Q: An arginine juts from a helix of ZapA, a bacterial cell division protein, into a patch crowded with charges. ZapA is the target, and its sequence is: MTNVISISNFKEKEEKSLKNYLNILPFNELIIESTQTLKTIKNGDSDSALISKAIFLLEELNKRIECSSAEYSNSLNRIREKVKTKINDLNQQF

The starting binder is this nanobody: QVKLEESGGGLVQAGGSLRLSCAASGSTSSIDYIGWFRQAPGKEREFVADILVSKNSPYYADSVKGRFTIYRDNYKNTVYLQMNSLKPEDTAVYYCNAELRPNGLNYWGQGTQVTVSS

How do the two meet?

A: The structures here are computed, and every verdict on binding is a prediction from a modelled interface, not a measurement. Numbering runs sequentially along each chain, with no antibody scheme. The arginine is ZapA's R80, which lies against the binder's Y33 and pairs with its D50 and E99. The binder's CDR loops also reach ZapA's N62 and E66, while framework residues cover its K84 and N88. Each variant is built on the best design so far, the incumbent, and compared with it.

Q: Does N106S, in CDR3, weaken or strengthen the binder's grip?

A: It is predicted to strengthen it, and the variant becomes the incumbent. Asparagine and the smaller serine both merely graze ZapA's K84 and N88, so the contacts do not explain the gain.

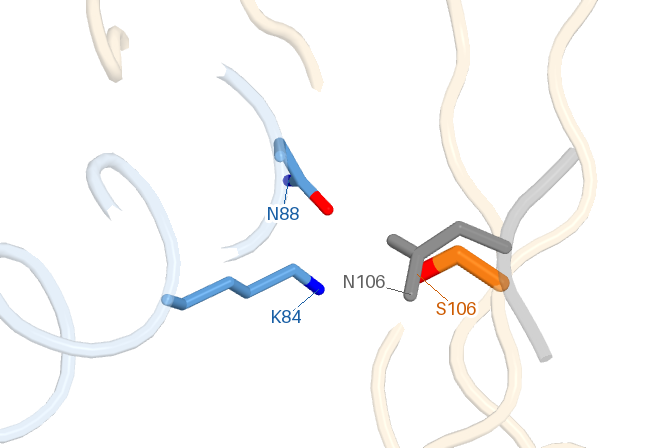
N106S beside ZapA's K84 and N88, with the old side chain gray, the new one orange and target residues blue. In every panel, a dashed line is a polar contact in that particular model; the description keeps to bonds found in a majority of the models.

Q: What does D32L, in CDR1, do to target engagement?

A: Engagement is probably stronger, and the substitution is kept. The aspartate sits close to ZapA's E66, acid against acid, whereas leucine rests against both E66 and N62. Removing repulsion while adding snug contact is a plausible reason. The binder's L52 also settles against E66, its Y33 gains a hydrogen bond to ZapA's N62, and its D50 pairs with ZapA's K84, though E99 loses its salt bridge to R80.

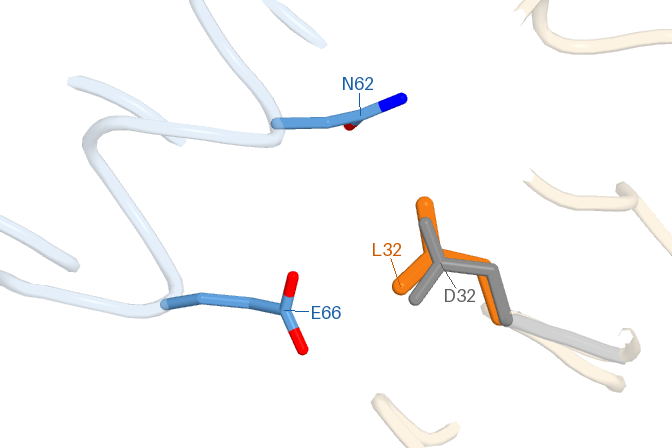
D32L with ZapA's N62 and E66.

Q: Is the binder worse than the incumbent after Y33D, also in CDR1?

A: Yes, it is predicted to bind worse. Tyrosine lies against ZapA's N62 and R80 and hydrogen-bonds to N62. Aspartate trades that for salt bridges with the target's R80 and K84, and the binder's K55 loses its bond to the backbone of ZapA's E66. Matching charges apparently cannot replace the ring's broad surface.

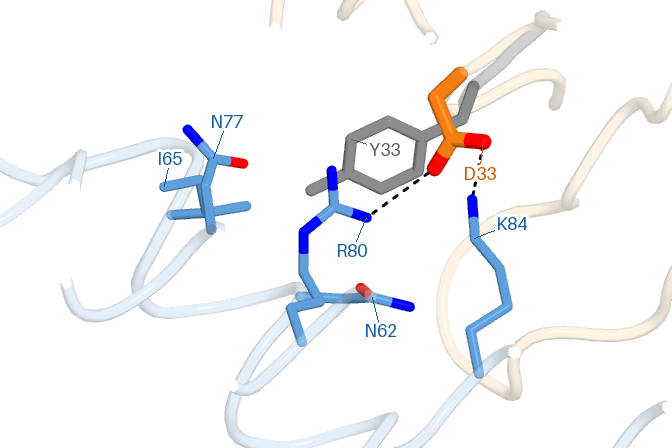
Y33D among ZapA's N62, I65, R80 and K84.

Q: Is Y59R/N97L, spanning CDR2 and CDR3, worth pursuing?

A: No, predicted binding is far worse. In the incumbent, Y59 lies along ZapA's N77, R78 and E81 and hydrogen-bonds to the R78 backbone, while the binder's N97 bonds to the target's K84. The variant has no reliable modelled placement, so its contacts are unknown and the blame cannot be divided.

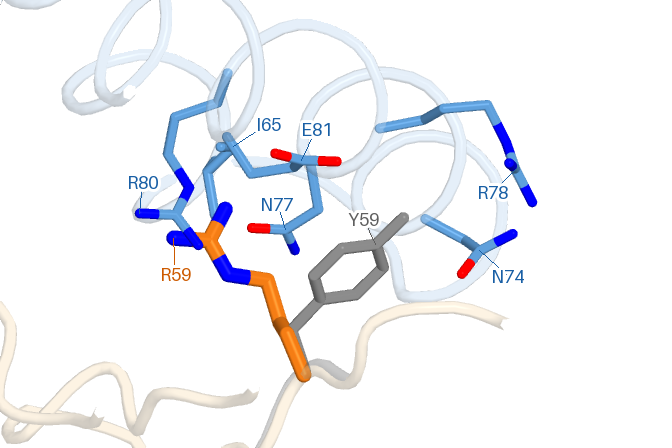
Y59R near ZapA's N77, R78, R80 and E81, with the variant laid onto the incumbent's pose.

Q: What is the effect of Y33E?

A: Negative, and strongly so in the prediction. Tyrosine's contacts with ZapA's N62 and R80 give way to a complex too uncertain to interpret. Glutamate reaches farther than aspartate, but it too lacks a ring, and it may crowd the binder's own acidic D50 and E99.

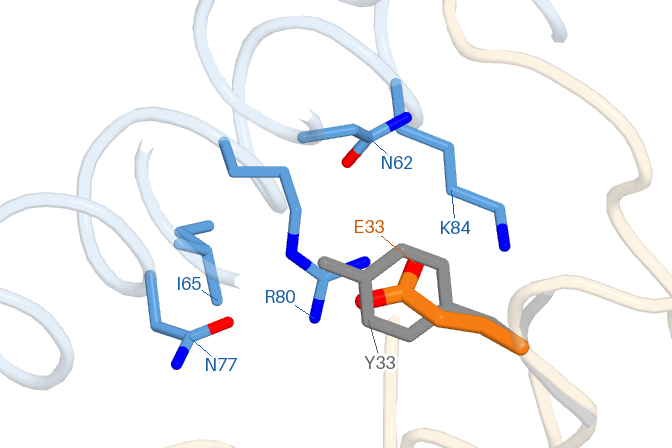
Y33E near ZapA's N62, R80 and K84, superimposed on the incumbent's pose.

Q: Is the binder improved by Y33I?

A: It appears not; predicted binding worsens. Isoleucine still touches ZapA's R80 but loses tyrosine's contact and hydrogen bond with N62. Hydrophobicity alone seems insufficient, perhaps because a short, branched side chain spans less of the site than a flat ring.

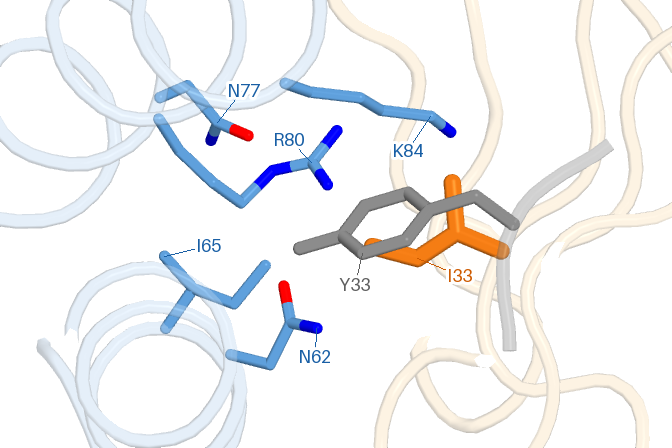
Y33I with ZapA's N62, I65 and R80.

Q: Does Y59R on its own loosen or tighten the grip?

A: It loosens the predicted grip greatly. Arginine gives up tyrosine's fit along ZapA's N77, R78 and E81. It forms a salt bridge with E81 but brings positive charge close to the target's R80. The pose shifts, separating the binder's Y33 from ZapA's N62 and its F37 from ZapA's K84. This substitution is evidently costly even without N97L.

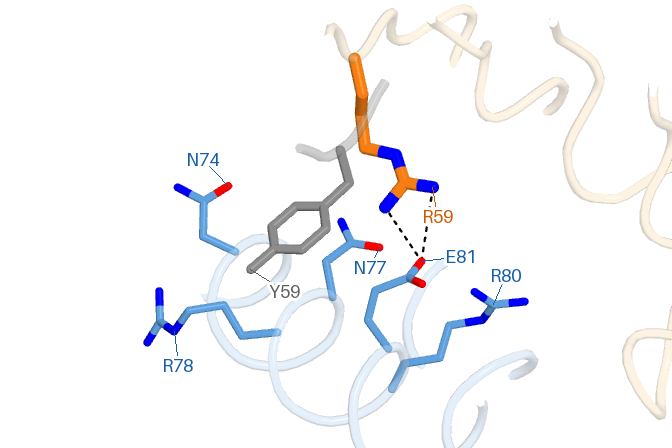
Y59R among ZapA's N77, R78, R80 and E81.

Q: What consequence would you predict for K55L, in CDR2?

A: Probably much weaker engagement. The lysine lies against ZapA's E66 and hydrogen-bonds to the backbone of I65, E66 and S68, where a helix runs into a loop. With leucine, no dependable binding position emerges. Helix ends expose carbonyl oxygens that suit lysine's charged tip, and leucine has nothing to offer them.

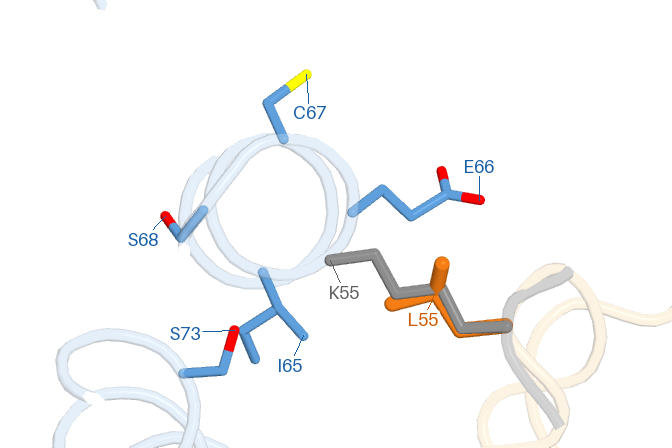
K55L near ZapA's I65, E66 and S68, overlaid on the incumbent's pose.

Q: Does Y33F leave the binder worse off than the incumbent?

A: No, it is predicted to bind about the same, so tyrosine stays. Without the hydroxyl, the hydrogen bond to ZapA's N62 goes, but the ring still meets R80 and now touches I65. This suggests that the aromatic surface matters more than the hydroxyl.

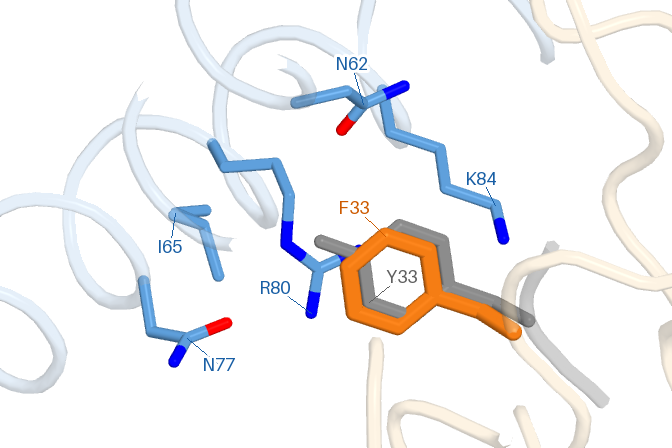
Y33F with ZapA's N62, I65 and R80.

Q: Is Y33K/E99A, in CDR1 and CDR3, worth pursuing?

A: No, it is expected to bind far worse. It removes both the ring against ZapA's R80 and a glutamate that hydrogen-bonds to the target's N62 and pairs with its K84. No trustworthy complex results. Adding a positive charge and deleting a negative one probably suits this basic patch poorly, but neither substitution is isolated.

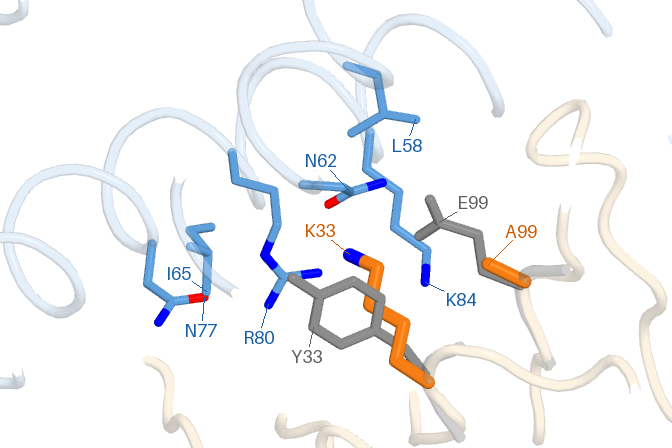
Y33K/E99A near ZapA's N62, R80 and K84, laid onto the incumbent's pose.

Q: What is the effect of S106N, which restores the original residue?

A: Neutral in the prediction, and serine stays. Either residue only brushes ZapA's K84 and N88. With L32 present, serine's earlier advantage does not reappear, so it may be fragile or depend on the rest of the binder.

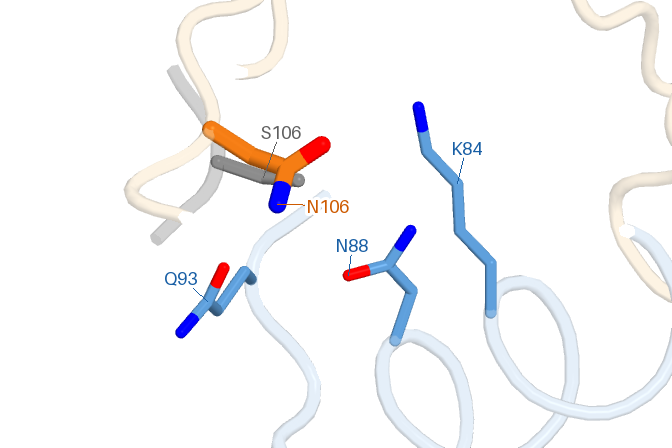
S106N beside ZapA's K84 and N88.

Q: Does Y59S improve the binder?

A: It appears not; modelled binding worsens sharply. Serine hydrogen-bonds to ZapA's N77 but gives up tyrosine's broad contact with N77, R78 and E81, along with the bond to the R78 backbone. Taken with the arginine result, this suggests that a ring fits this stretch better than a small or flexible side chain.

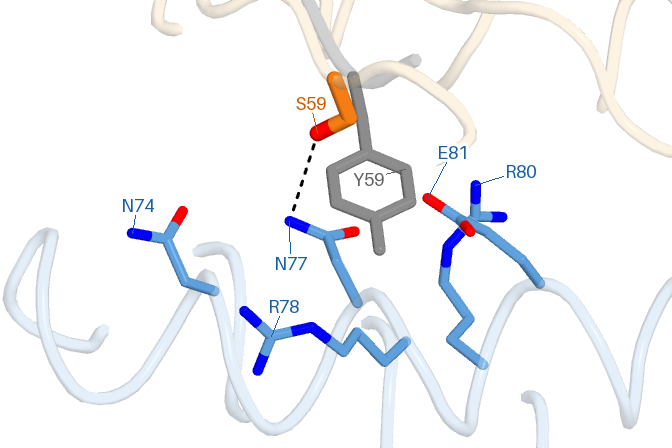
Y59S with ZapA's N77, R78 and E81.

Q: Does N97R weaken or strengthen the hold on ZapA?

A: It is predicted to weaken it severely. Asparagine hydrogen-bonds to the target's K84, while the arginine variant cannot be placed with confidence. A long, positive side chain beside a lysine could bring both crowding and repulsion. Like the earlier leucine, it cannot accept a hydrogen bond from K84.

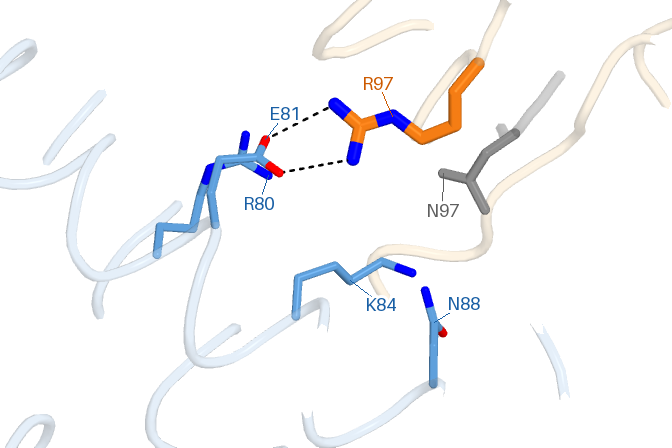
N97R near ZapA's R80, E81 and K84.

Q: What follows for engagement from Y33M/R101K, in CDR1 and CDR3?

A: Probably far weaker engagement. Methionine keeps contact with ZapA's R80 but loses tyrosine's hold on N62. The binder's R101 forms a salt bridge with ZapA's E66, whereas lysine finds no lasting partner despite having the same charge. Either loss could contribute.

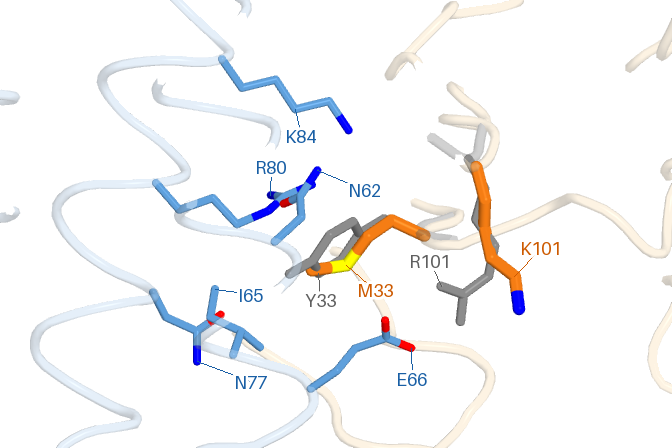
Y33M/R101K with ZapA's N62, E66 and R80.

Q: Is the binder worse than the incumbent after Y33W/Y59H?

A: No, it is predicted to bind better, and both substitutions are carried forward. Tryptophan keeps a hydrogen bond to ZapA's N62 and contact with R80, and also reaches I65. Histidine gives up tyrosine's contacts with the target's R78, but rests on N77 and hydrogen-bonds to its backbone and to E81. Both positions keep a ring that can hydrogen-bond, which may explain the fit, though neither can be credited alone.

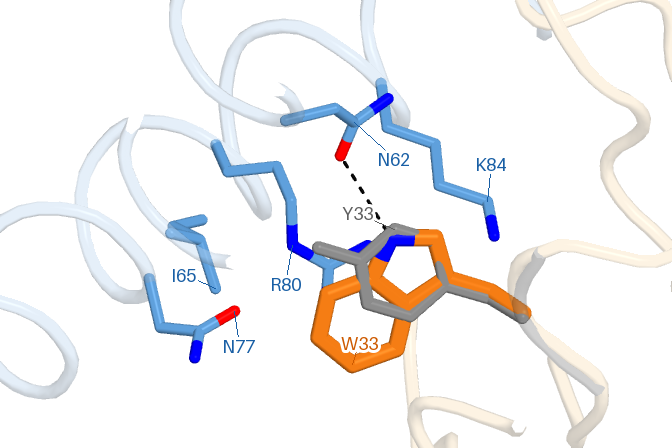
Y33W among ZapA's N62, I65, R80 and K84.

Q: Is L32G/E99D worth pursuing for binding?

A: No, the prediction is far worse. Glycine loses leucine's contacts with ZapA's N62 and E66. Aspartate keeps the salt bridges that E99 makes in this incumbent with the target's R80 and K84, but the shorter side chain no longer bonds to N62. The binder's W33 loses its bond to N62 too. That residue's neglect may matter, but the two substitutions cannot be separated.

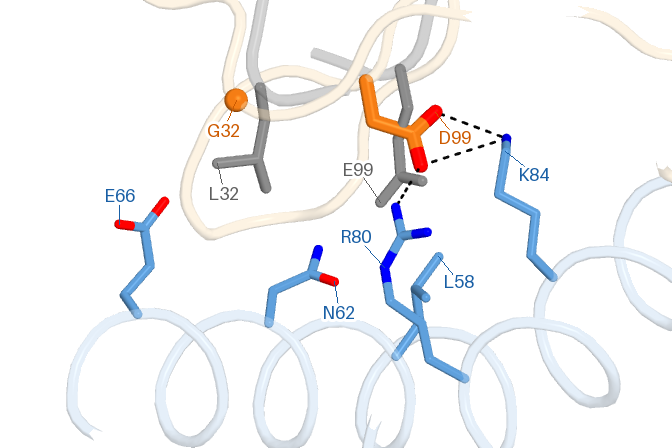
L32G/E99D with ZapA's N62, E66, R80 and K84.

Q: What does L32F do to binding?

A: Negative, by prediction. Phenylalanine touches ZapA's N62 and E66 just as leucine does, but the binder's L52 loses contact with E66. The bulkier, stiffer side chain may disturb the fit of its neighbour.

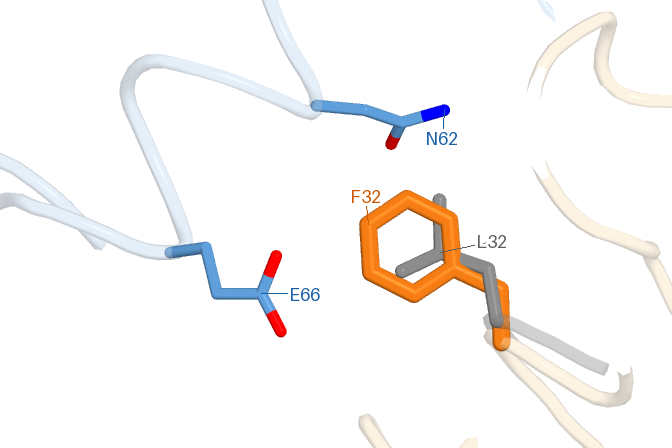
L32F beside ZapA's N62 and E66.

Q: Is the binder improved by L32S?

A: It appears not; predicted binding falls a long way. Serine makes no stable contact where leucine meets ZapA's N62 and E66. Farther off, the binder's H59 loses its bonds to the target's N77 and E81, and D50 loses its pairing with K84. Serine has no charge to repel E66, so leucine's bulk seems to count in its own right.

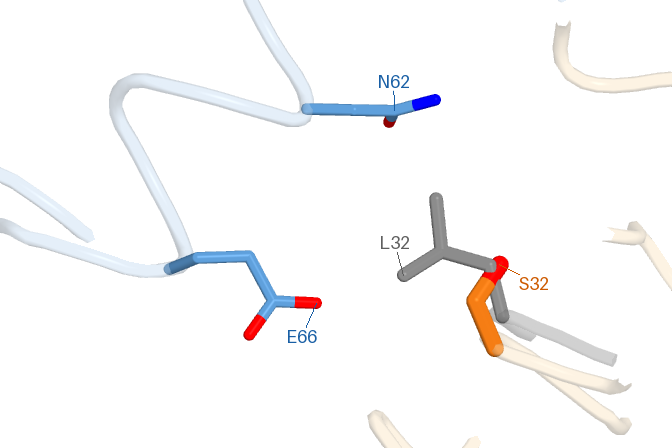
L32S near ZapA's N62 and E66.

Q: Does L32N/D50E, in CDR1 and CDR2, weaken or strengthen the grip?

A: It weakens the predicted grip greatly. Asparagine is near leucine's size but polar, and only skims ZapA's N62 and E66. Glutamate keeps aspartate's salt bridges with the target's R80 and K84, yet the binder's H59 loses its hydrogen bonds to N77 and E81. Losing leucine fits the earlier results, and the share due to D50E is unknown.

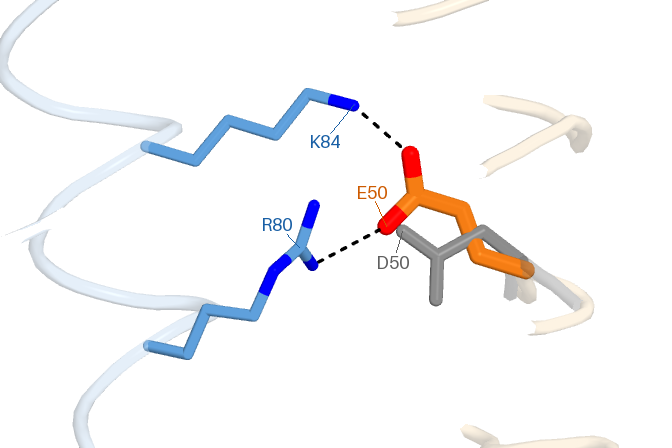
D50E with ZapA's R80 and K84.

Q: Which design comes out best overall?

A: The one carrying D32L/Y33W/Y59H/N106S. It is predicted to bind far better than the start, with a confidently modelled interface. Its sequence is: QVKLEESGGGLVQAGGSLRLSCAASGSTSSILWIGWFRQAPGKEREFVADILVSKNSPHYADSVKGRFTIYRDNYKNTVYLQMNSLKPEDTAVYYCNAELRPNGLSYWGQGTQVTVSS

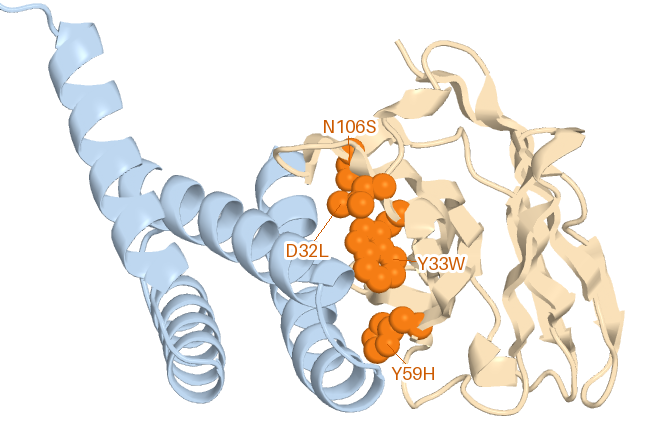
The whole final complex, with ZapA pale blue, the binder pale orange and side chains that differ from the start as orange spheres.

Q: What does this target want from a binder?

A: The predictions favor a medium-sized hydrophobic side chain at binder position 32, with leucine the best tried against ZapA's N62 and E66. They favor an aromatic ring at 33, against the target's R80, and a hydrogen-bonding ring at 59, along its N77 and E81. Tryptophan and histidine do best there, as a pair.

They also favor keeping the binder's K55 at the helix end and its N97 beside ZapA's K84. The binder's D50 and E99 pair with the target's R80 and K84, and its R101 with E66, although these three are changed only alongside other substitutions. Position 106 shows no consistent preference.

The choices to avoid are acidic, small or oversized residues at 32, non-aromatic ones at 33, arginine or serine at 59, leucine at 55 and arginine at 97. Charged as this site is, the predictions favor keeping well-fitted rings over trading them for new salt bridges.